Interviewer: The target is an RNA-binding S4 domain-containing protein from Mycoplasmatota.

Target sequence: MKNIILIKDNFIELGKLIKKAGFVSTGGQVKDFLLNNNILINGKKPIGRSTKVFTGFVIYINDQPFLIEKIDEKK

Starting nanobody, numbered sequentially: QVQLVESGGALVQPGGSLRLSCAASGFTLSTGVLRWYRQAPGKEREWVAGMVLFVDRISYEDSVKGRFTISRDDARNTVYLQMNSLKPEDTAVYYCNVFFRREYWGQGTQVTVSS

Modelled complex:
Amino acid sequence: MKNIILIKDNFIELGKLIKKAGFVSTGGQVKDFLLNNNILINGKKPIGRSTKVFTGFVIYINDQPFLIEKIDEKK
Amino acid sequence: QVQLVESGGALVQPGGSLRLSCAASGFTLSTGVLRWYRQAPGKEREWVAGMVLFVDRISYEDSVKGRFTISRDDARNTVYLQMNSLKPEDTAVYYCNVFFRREYWGQGTQVTVSS
Repeated sequence: MKNIILIKDNFIELGKLIKKAGFVSTGGQVKDFLLNNNILINGKKPIGRSTKVFTGFVIYINDQPFLIEKIDEKK
Repeated sequence: QVQLVESGGALVQPGGSLRLSCAASGFTLSTGVLRWYRQAPGKEREWVAGMVLFVDRISYEDSVKGRFTISRDDARNTVYLQMNSLKPEDTAVYYCNVFFRREYWGQGTQVTVSS
């Protein structure tokens, strides 16, 4: 789904999330992305790239909503 | 400007049913998160149920599971709380809470369950 971002653990740092979701190609681009885009994590502006984003959280990136979910491990 | 209007609160007997409505204006509900809260006299406000509208995900507090049901009408930009098998313990002011970039609250609707 376009509005769900899957992560392996119970949380992910915001910088890694932005890269994993494809908003930037490298970790070096994260600082500029945070400066030039509006991001809300459960209604609050993040402190920086180290901000923890937990499963079940709702984030907004430039007014687009995303739900953060843990990958369902099936074997 | 986002506005929320709750309605449907009433006095009902134990075992009865009510349907609450939360009508929103100023944004399309489908991009947000809607939650129902309630507050009984002298108690702290507590979460009852919620819906992540942009992925159609619903959750309930354990004490209302099987009795309360969230539903939506996107054409009316409205979310409902169907409350069945009502108990005196369900007596409270019920609040609609919407998160869309920031948090918004309605003014509440009174539900009273009494013989």

All structures and outcomes here are model predictions, not experimental results.

Does T31K+F99L raise, lower or preserve predicted binding?

Designer: Raises it greatly, and this variant becomes the reference. The starting design has no reliable pose. Now the binder's Lys31, in CDR1, makes a backbone hydrogen bond to the target's Tyr60, while Leu99, in CDR3, rests against the target's Asn42 and Val58. Either mutation could be responsible.

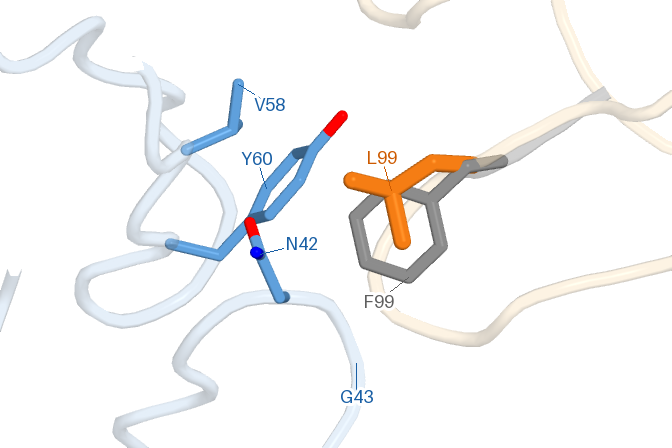
F99L near target Asn42, Gly43, Val58 and Tyr60, with the old side chain gray, the new one orange and target residues blue. The close-ups each come from a single predicted structure, whose polar contacts are dashed; some don't hold up in repeat predictions, and the text doesn't count them.

Interviewer: Is the F54D+F100Y variant predicted to bind more strongly than the reference?

Designer: No, far more weakly, with no dependable pose. In the reference, CDR2's Phe54 nestles among the target's Asn3, Val58, Pro65, Phe66 and Leu67, and CDR3's Phe100 lies against its Tyr60. A charged aspartate probably suits that largely hydrophobic patch poorly, though Tyr100 may contribute.

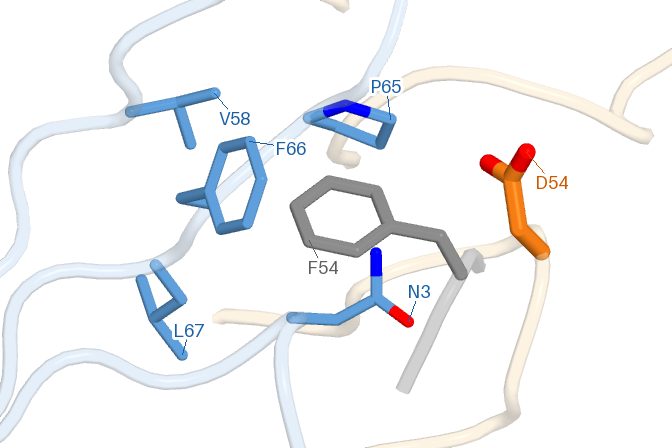
F54D with target Asn3, Val58, Pro65, Phe66 and Leu67.

Interviewer: Does F54Y alone make the modelled binder stickier?

Designer: No, much less sticky, and the pose becomes uncertain. Tyrosine adds only a hydroxyl to the binder's Phe54, so that patch seems intolerant of extra polarity or length.

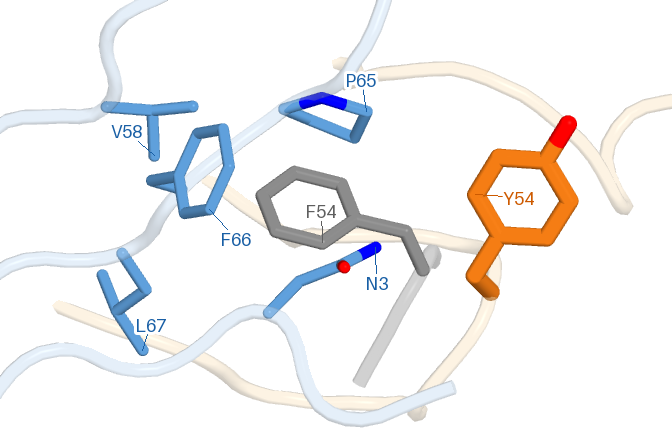
F54Y with target Asn3, Val58, Pro65, Phe66 and Leu67.

Interviewer: Which way does R57F+R102S move predicted binding?

Designer: Sharply down, leaving no trustworthy pose. CDR2's Arg57 forms a salt bridge with the target's Glu69, which phenylalanine cannot do. CDR3's Arg102 only grazes the target's Gly43, so the lost bridge is the likelier cause.

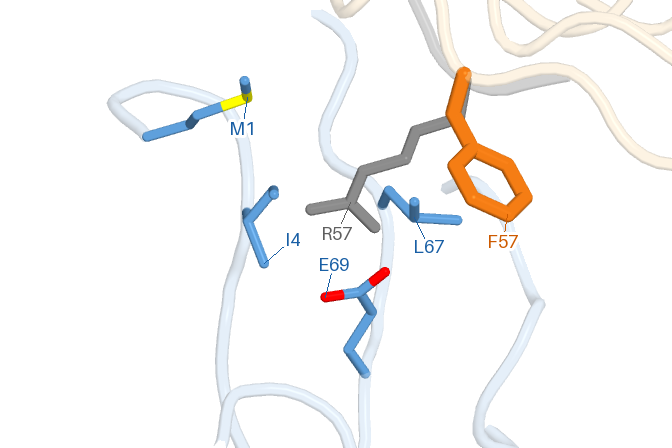
R57F laid onto the earlier design's pose, with target Met1, Ile4, Leu67 and Glu69.

Interviewer: Is the V52I variant a stronger binder in the predictions?

Designer: Yes, stronger, and it becomes the reference. CDR2's Val52 has no consistent contact, but isoleucine, one carbon larger, reaches the target's Leu67, plausibly extending the hydrophobic interface. The binder's Leu99 also gains a backbone hydrogen bond to the target's Tyr60.

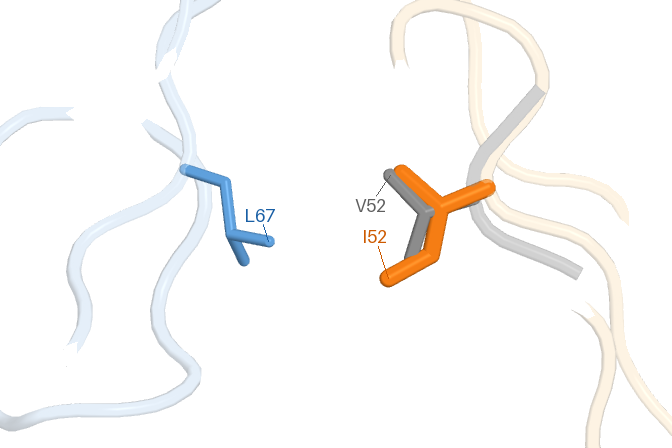
V52I beside target Leu67.

Interviewer: Should we expect F54H+R57L to make it stickier?

Designer: No, far less sticky, and the model cannot place it reliably. Histidine puts a more polar ring where the binder's Phe54 meets the hydrophobic patch, and leucine cannot pair with the target's Glu69 as Arg57 does. Either could account for it.

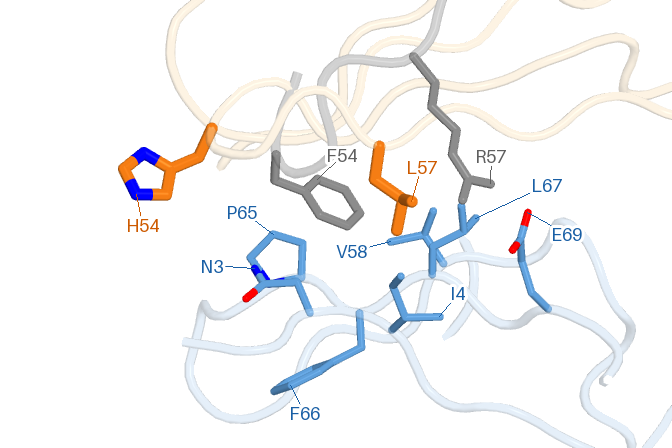
F54H+R57L with target Asn3, Ile4, Val58, Pro65, Phe66, Leu67 and Glu69.

Interviewer: Does computed binding rise, fall or hold with G32A+R102F?

Designer: It rises, and both mutations carry forward. CDR1's position 32 just brushes the target's Tyr60 before and after. The binder's Phe102, however, settles against the target's Leu40, where arginine only skimmed Gly43. That nonpolar contact may explain the gain, though alanine could also stiffen CDR1.

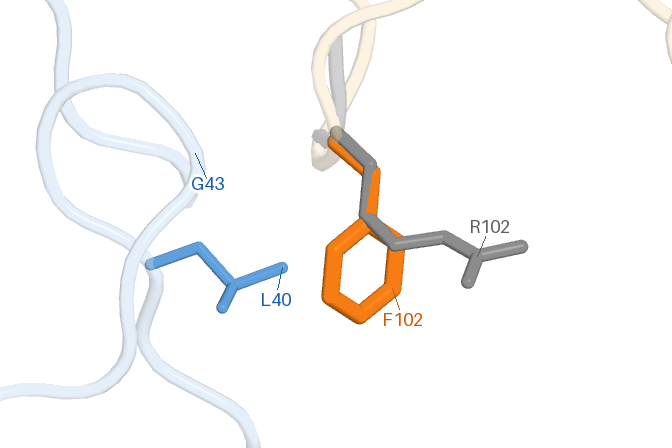
R102F with target Leu40 and Gly43.

Interviewer: Is V33L+R57K predicted to be stronger than the reference?

Designer: No, much weaker. CDR1's Val33 sits against the target's Val58, whereas leucine makes only glancing contact with Val58 and Tyr60. The binder's Arg101, in CDR3, also loses its hydrogen bond to the target's Asn62 backbone. Lys57 keeps the Glu69 salt bridge, so poorer fit at 33 is a reasonable suspect, though lysine isn't cleared.

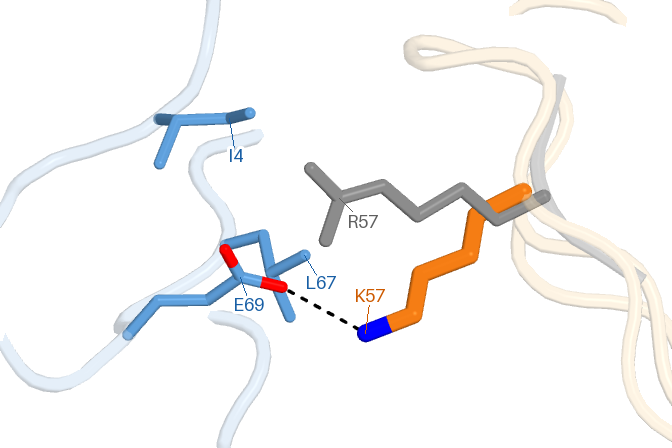
R57K with target Ile4, Leu67 and Glu69.

Interviewer: Does I52F+L99E make the modelled binder stickier?

Designer: No, far less sticky. The binder's Phe52 keeps contact with the target's Leu67 and adds Val58. Glu99 retains the backbone bond and the Asn42 contact, but loses leucine's packing against Val58 and Tyr60, surfaces ill suited to a charge. The binder's Arg101 trades Tyr60 and Asn62 for the target's Asp63, and Phe102 leaves Leu40, suggesting that CDR3 is displaced.

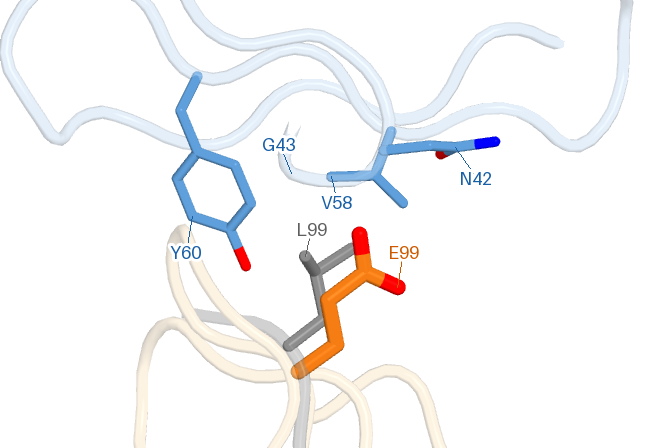
L99E with target Asn42, Gly43, Val58 and Tyr60.

Interviewer: Does L99S+R101T raise, lower or preserve predicted binding?

Designer: Lowers it greatly. The binder's small, polar Ser99 only skims the target's Gly56, Val58 and Tyr60, without leucine's packing or backbone bond. Thr101 stays against Tyr60 but gives up arginine's Leu40 contact and hydrogen bonds to the Gly43 and Asn62 backbones. Phe102 loses Leu40 too, so much of CDR3's grip goes.

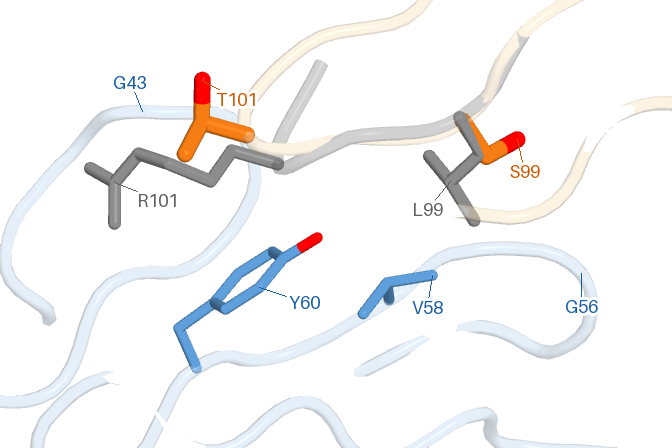
L99S+R101T, with the old binder laid onto the new pose, near target Gly43, Gly56, Val58 and Tyr60.

Interviewer: Is the V55I+L99I variant expected to bind more strongly?

Designer: No, more weakly. CDR2's position 55 keeps its contact with the target's Ile4 and adds Leu67. The binder's Ile99 keeps the backbone bond but loses leucine's packing on the target's Asn42, Val58 and Tyr60. The two are isomers, so shape probably matters here as well as hydrophobicity.

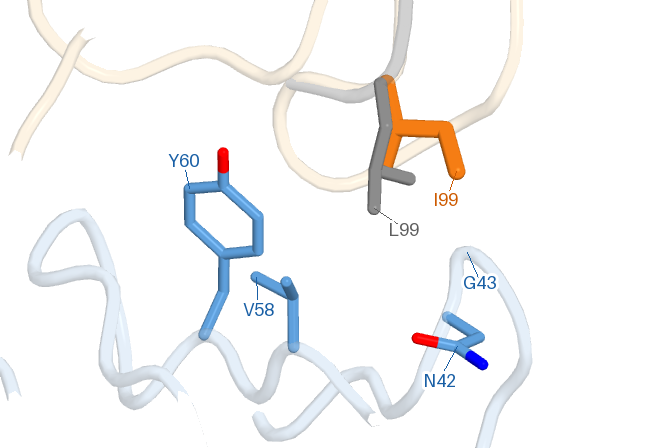
L99I with target Asn42, Gly43, Val58 and Tyr60.

Interviewer: Is the binder predicted to be stickier with K31Y+L99T?

Designer: No, much less sticky. Like lysine, the binder's Tyr31 bonds through its backbone to the target's Tyr60 and touches Pro65. Thr99 keeps only its backbone bond, and Arg101 loses its hold on the target's Gly43, Tyr60 and Asn62. That points toward threonine, which branches near the backbone like isoleucine.

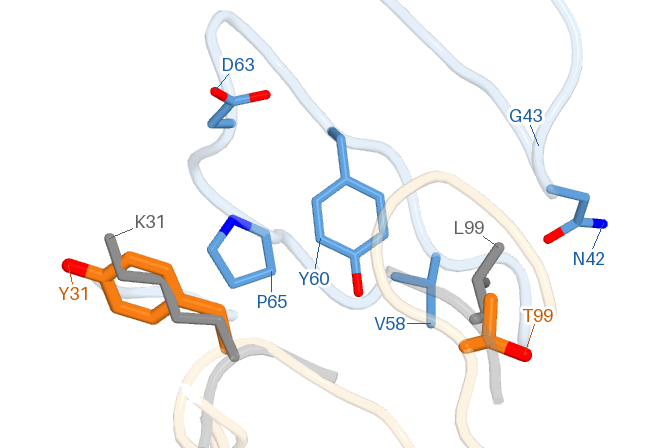
K31Y+L99T with target Asn42, Gly43, Val58, Tyr60, Asp63 and Pro65.

Interviewer: What does L99F+F100T do to computed binding?

Designer: Lowers it sharply. The binder's Phe99 keeps the target's Asn42 and Tyr60, backbone bond included, but exchanges Val58 for Gly43. Thr100 only grazes Leu40 and Tyr60, lacking the broad ring that lay against Tyr60. Arg101 also swaps Gly43, Tyr60 and Asn62 for Asp63. Either mutation might unseat the loop.

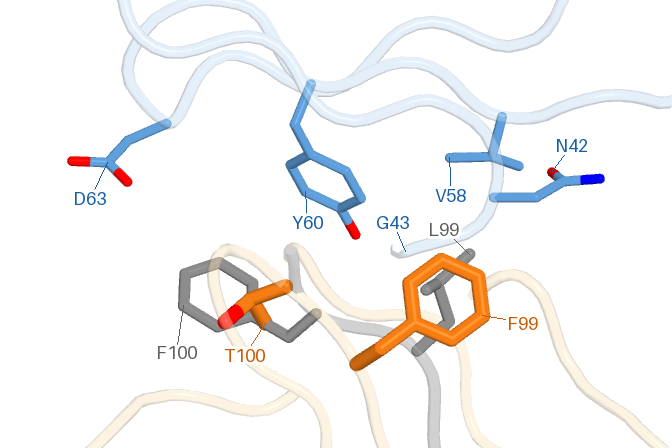
L99F+F100T with target Asn42, Gly43, Val58, Tyr60 and Asp63.

Interviewer: Is L99F+R101P a stronger binder than the reference in the model?

Designer: No, far weaker. The binder's Phe99 keeps its backbone bond and touches the target's Asn42 and Gly43, but no longer packs against Val58 or Tyr60. Pro101 still meets Leu40 and Tyr60, yet loses the Gly43 and Asn62 hydrogen bonds. Proline has neither a backbone NH nor a polar side chain, which may explain that.

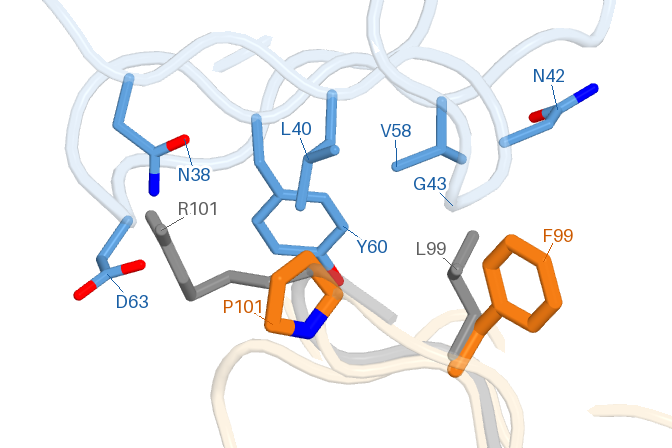
L99F+R101P with target Asn38, Leu40, Asn42, Gly43, Val58, Tyr60 and Asp63.

Interviewer: Does V33Y+F100N make it stickier in the predictions?

Designer: No, far less sticky, with no convincing pose. Tyrosine may be too bulky where the binder's Val33 meets the target's Val58, and asparagine removes the Phe100 ring from the target's Tyr60. Their effects can't be separated.

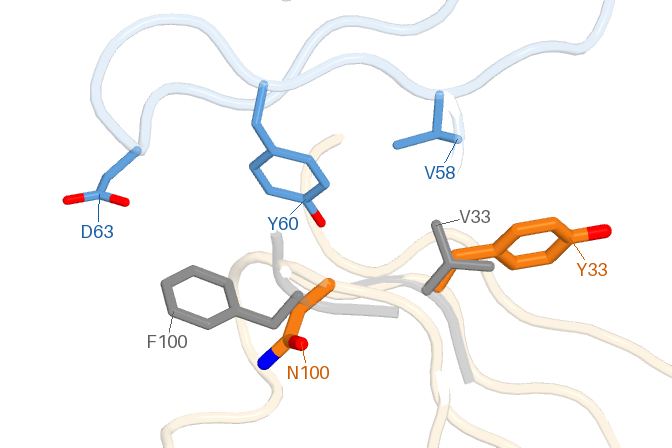
V33Y+F100N with target Val58, Tyr60 and Asp63.

Interviewer: Does L29I+R101N raise, lower or preserve predicted binding?

Designer: Raises it, and both mutations are kept. CDR1's position 29 has no lasting target contact either way. The binder's Asn101 preserves arginine's packing on the target's Leu40 and Tyr60 and the backbone pairing with Gly43, while hydrogen bonding to Asp63 instead of Asn62. Phe100 now reaches Asp63 too. The shorter side chain may seat CDR3 better, though Ile29 could help indirectly.

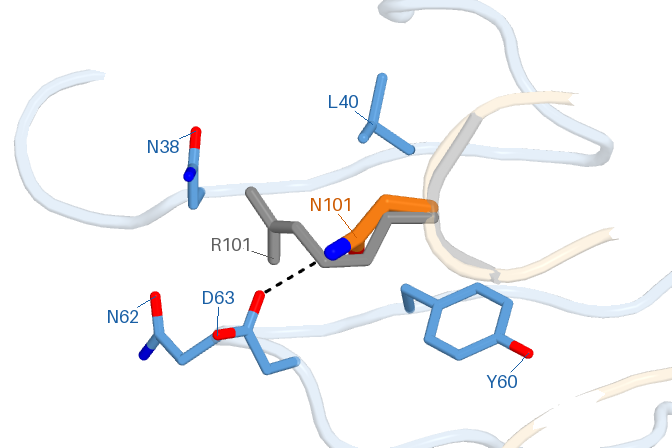
R101N with target Asn38, Leu40, Tyr60, Asn62 and Asp63.

Interviewer: Which design comes out best overall?

Designer: That last variant, carrying L29I+T31K+G32A+V52I+F99L+R101N+R102F. Its interface is confidently modelled, and its predicted binding is far better than the starting design's.

Final sequence: QVQLVESGGALVQPGGSLRLSCAASGFTISKAVLRWYRQAPGKEREWVAGMILFVDRISYEDSVKGRFTISRDDARNTVYLQMNSLKPEDTAVYYCNVLFNFEYWGQGTQVTVSS

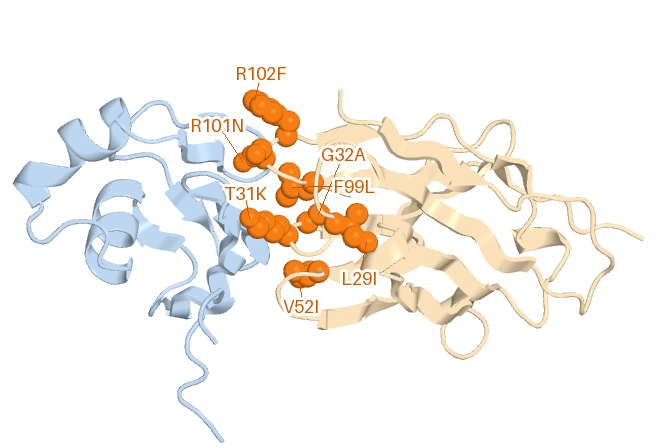
The final complex, with the target pale blue, the binder pale orange and side chains that differ from the start as orange spheres.

Interviewer: What does this target want from a binder?

Designer: The predictions favor well-fitted hydrophobic side chains on its strands, with polar contacts alongside. In CDR2, that means Phe54 in the patch around the target's Val58, Pro65, Phe66 and Leu67, Ile52 against Leu67, Val55 against Ile4, and Arg57 paired with Glu69.

Around the target's Tyr60, they favor backbone hydrogen bonds from binder positions 31 and 99, with Leu99 also covering Asn42 and Val58, and Phe100 providing a ring. The binder's Asn101 bonds to the target's Gly43 and Asp63, and Phe102 covers Leu40.

They disfavor polar replacements for the binder's Phe54, even tyrosine. Variants that replace Leu99, Phe100 or Arg57, enlarge Val33, or lose position 101's backbone bond also fare worse, although those changes all come paired with others, so their individual costs remain uncertain.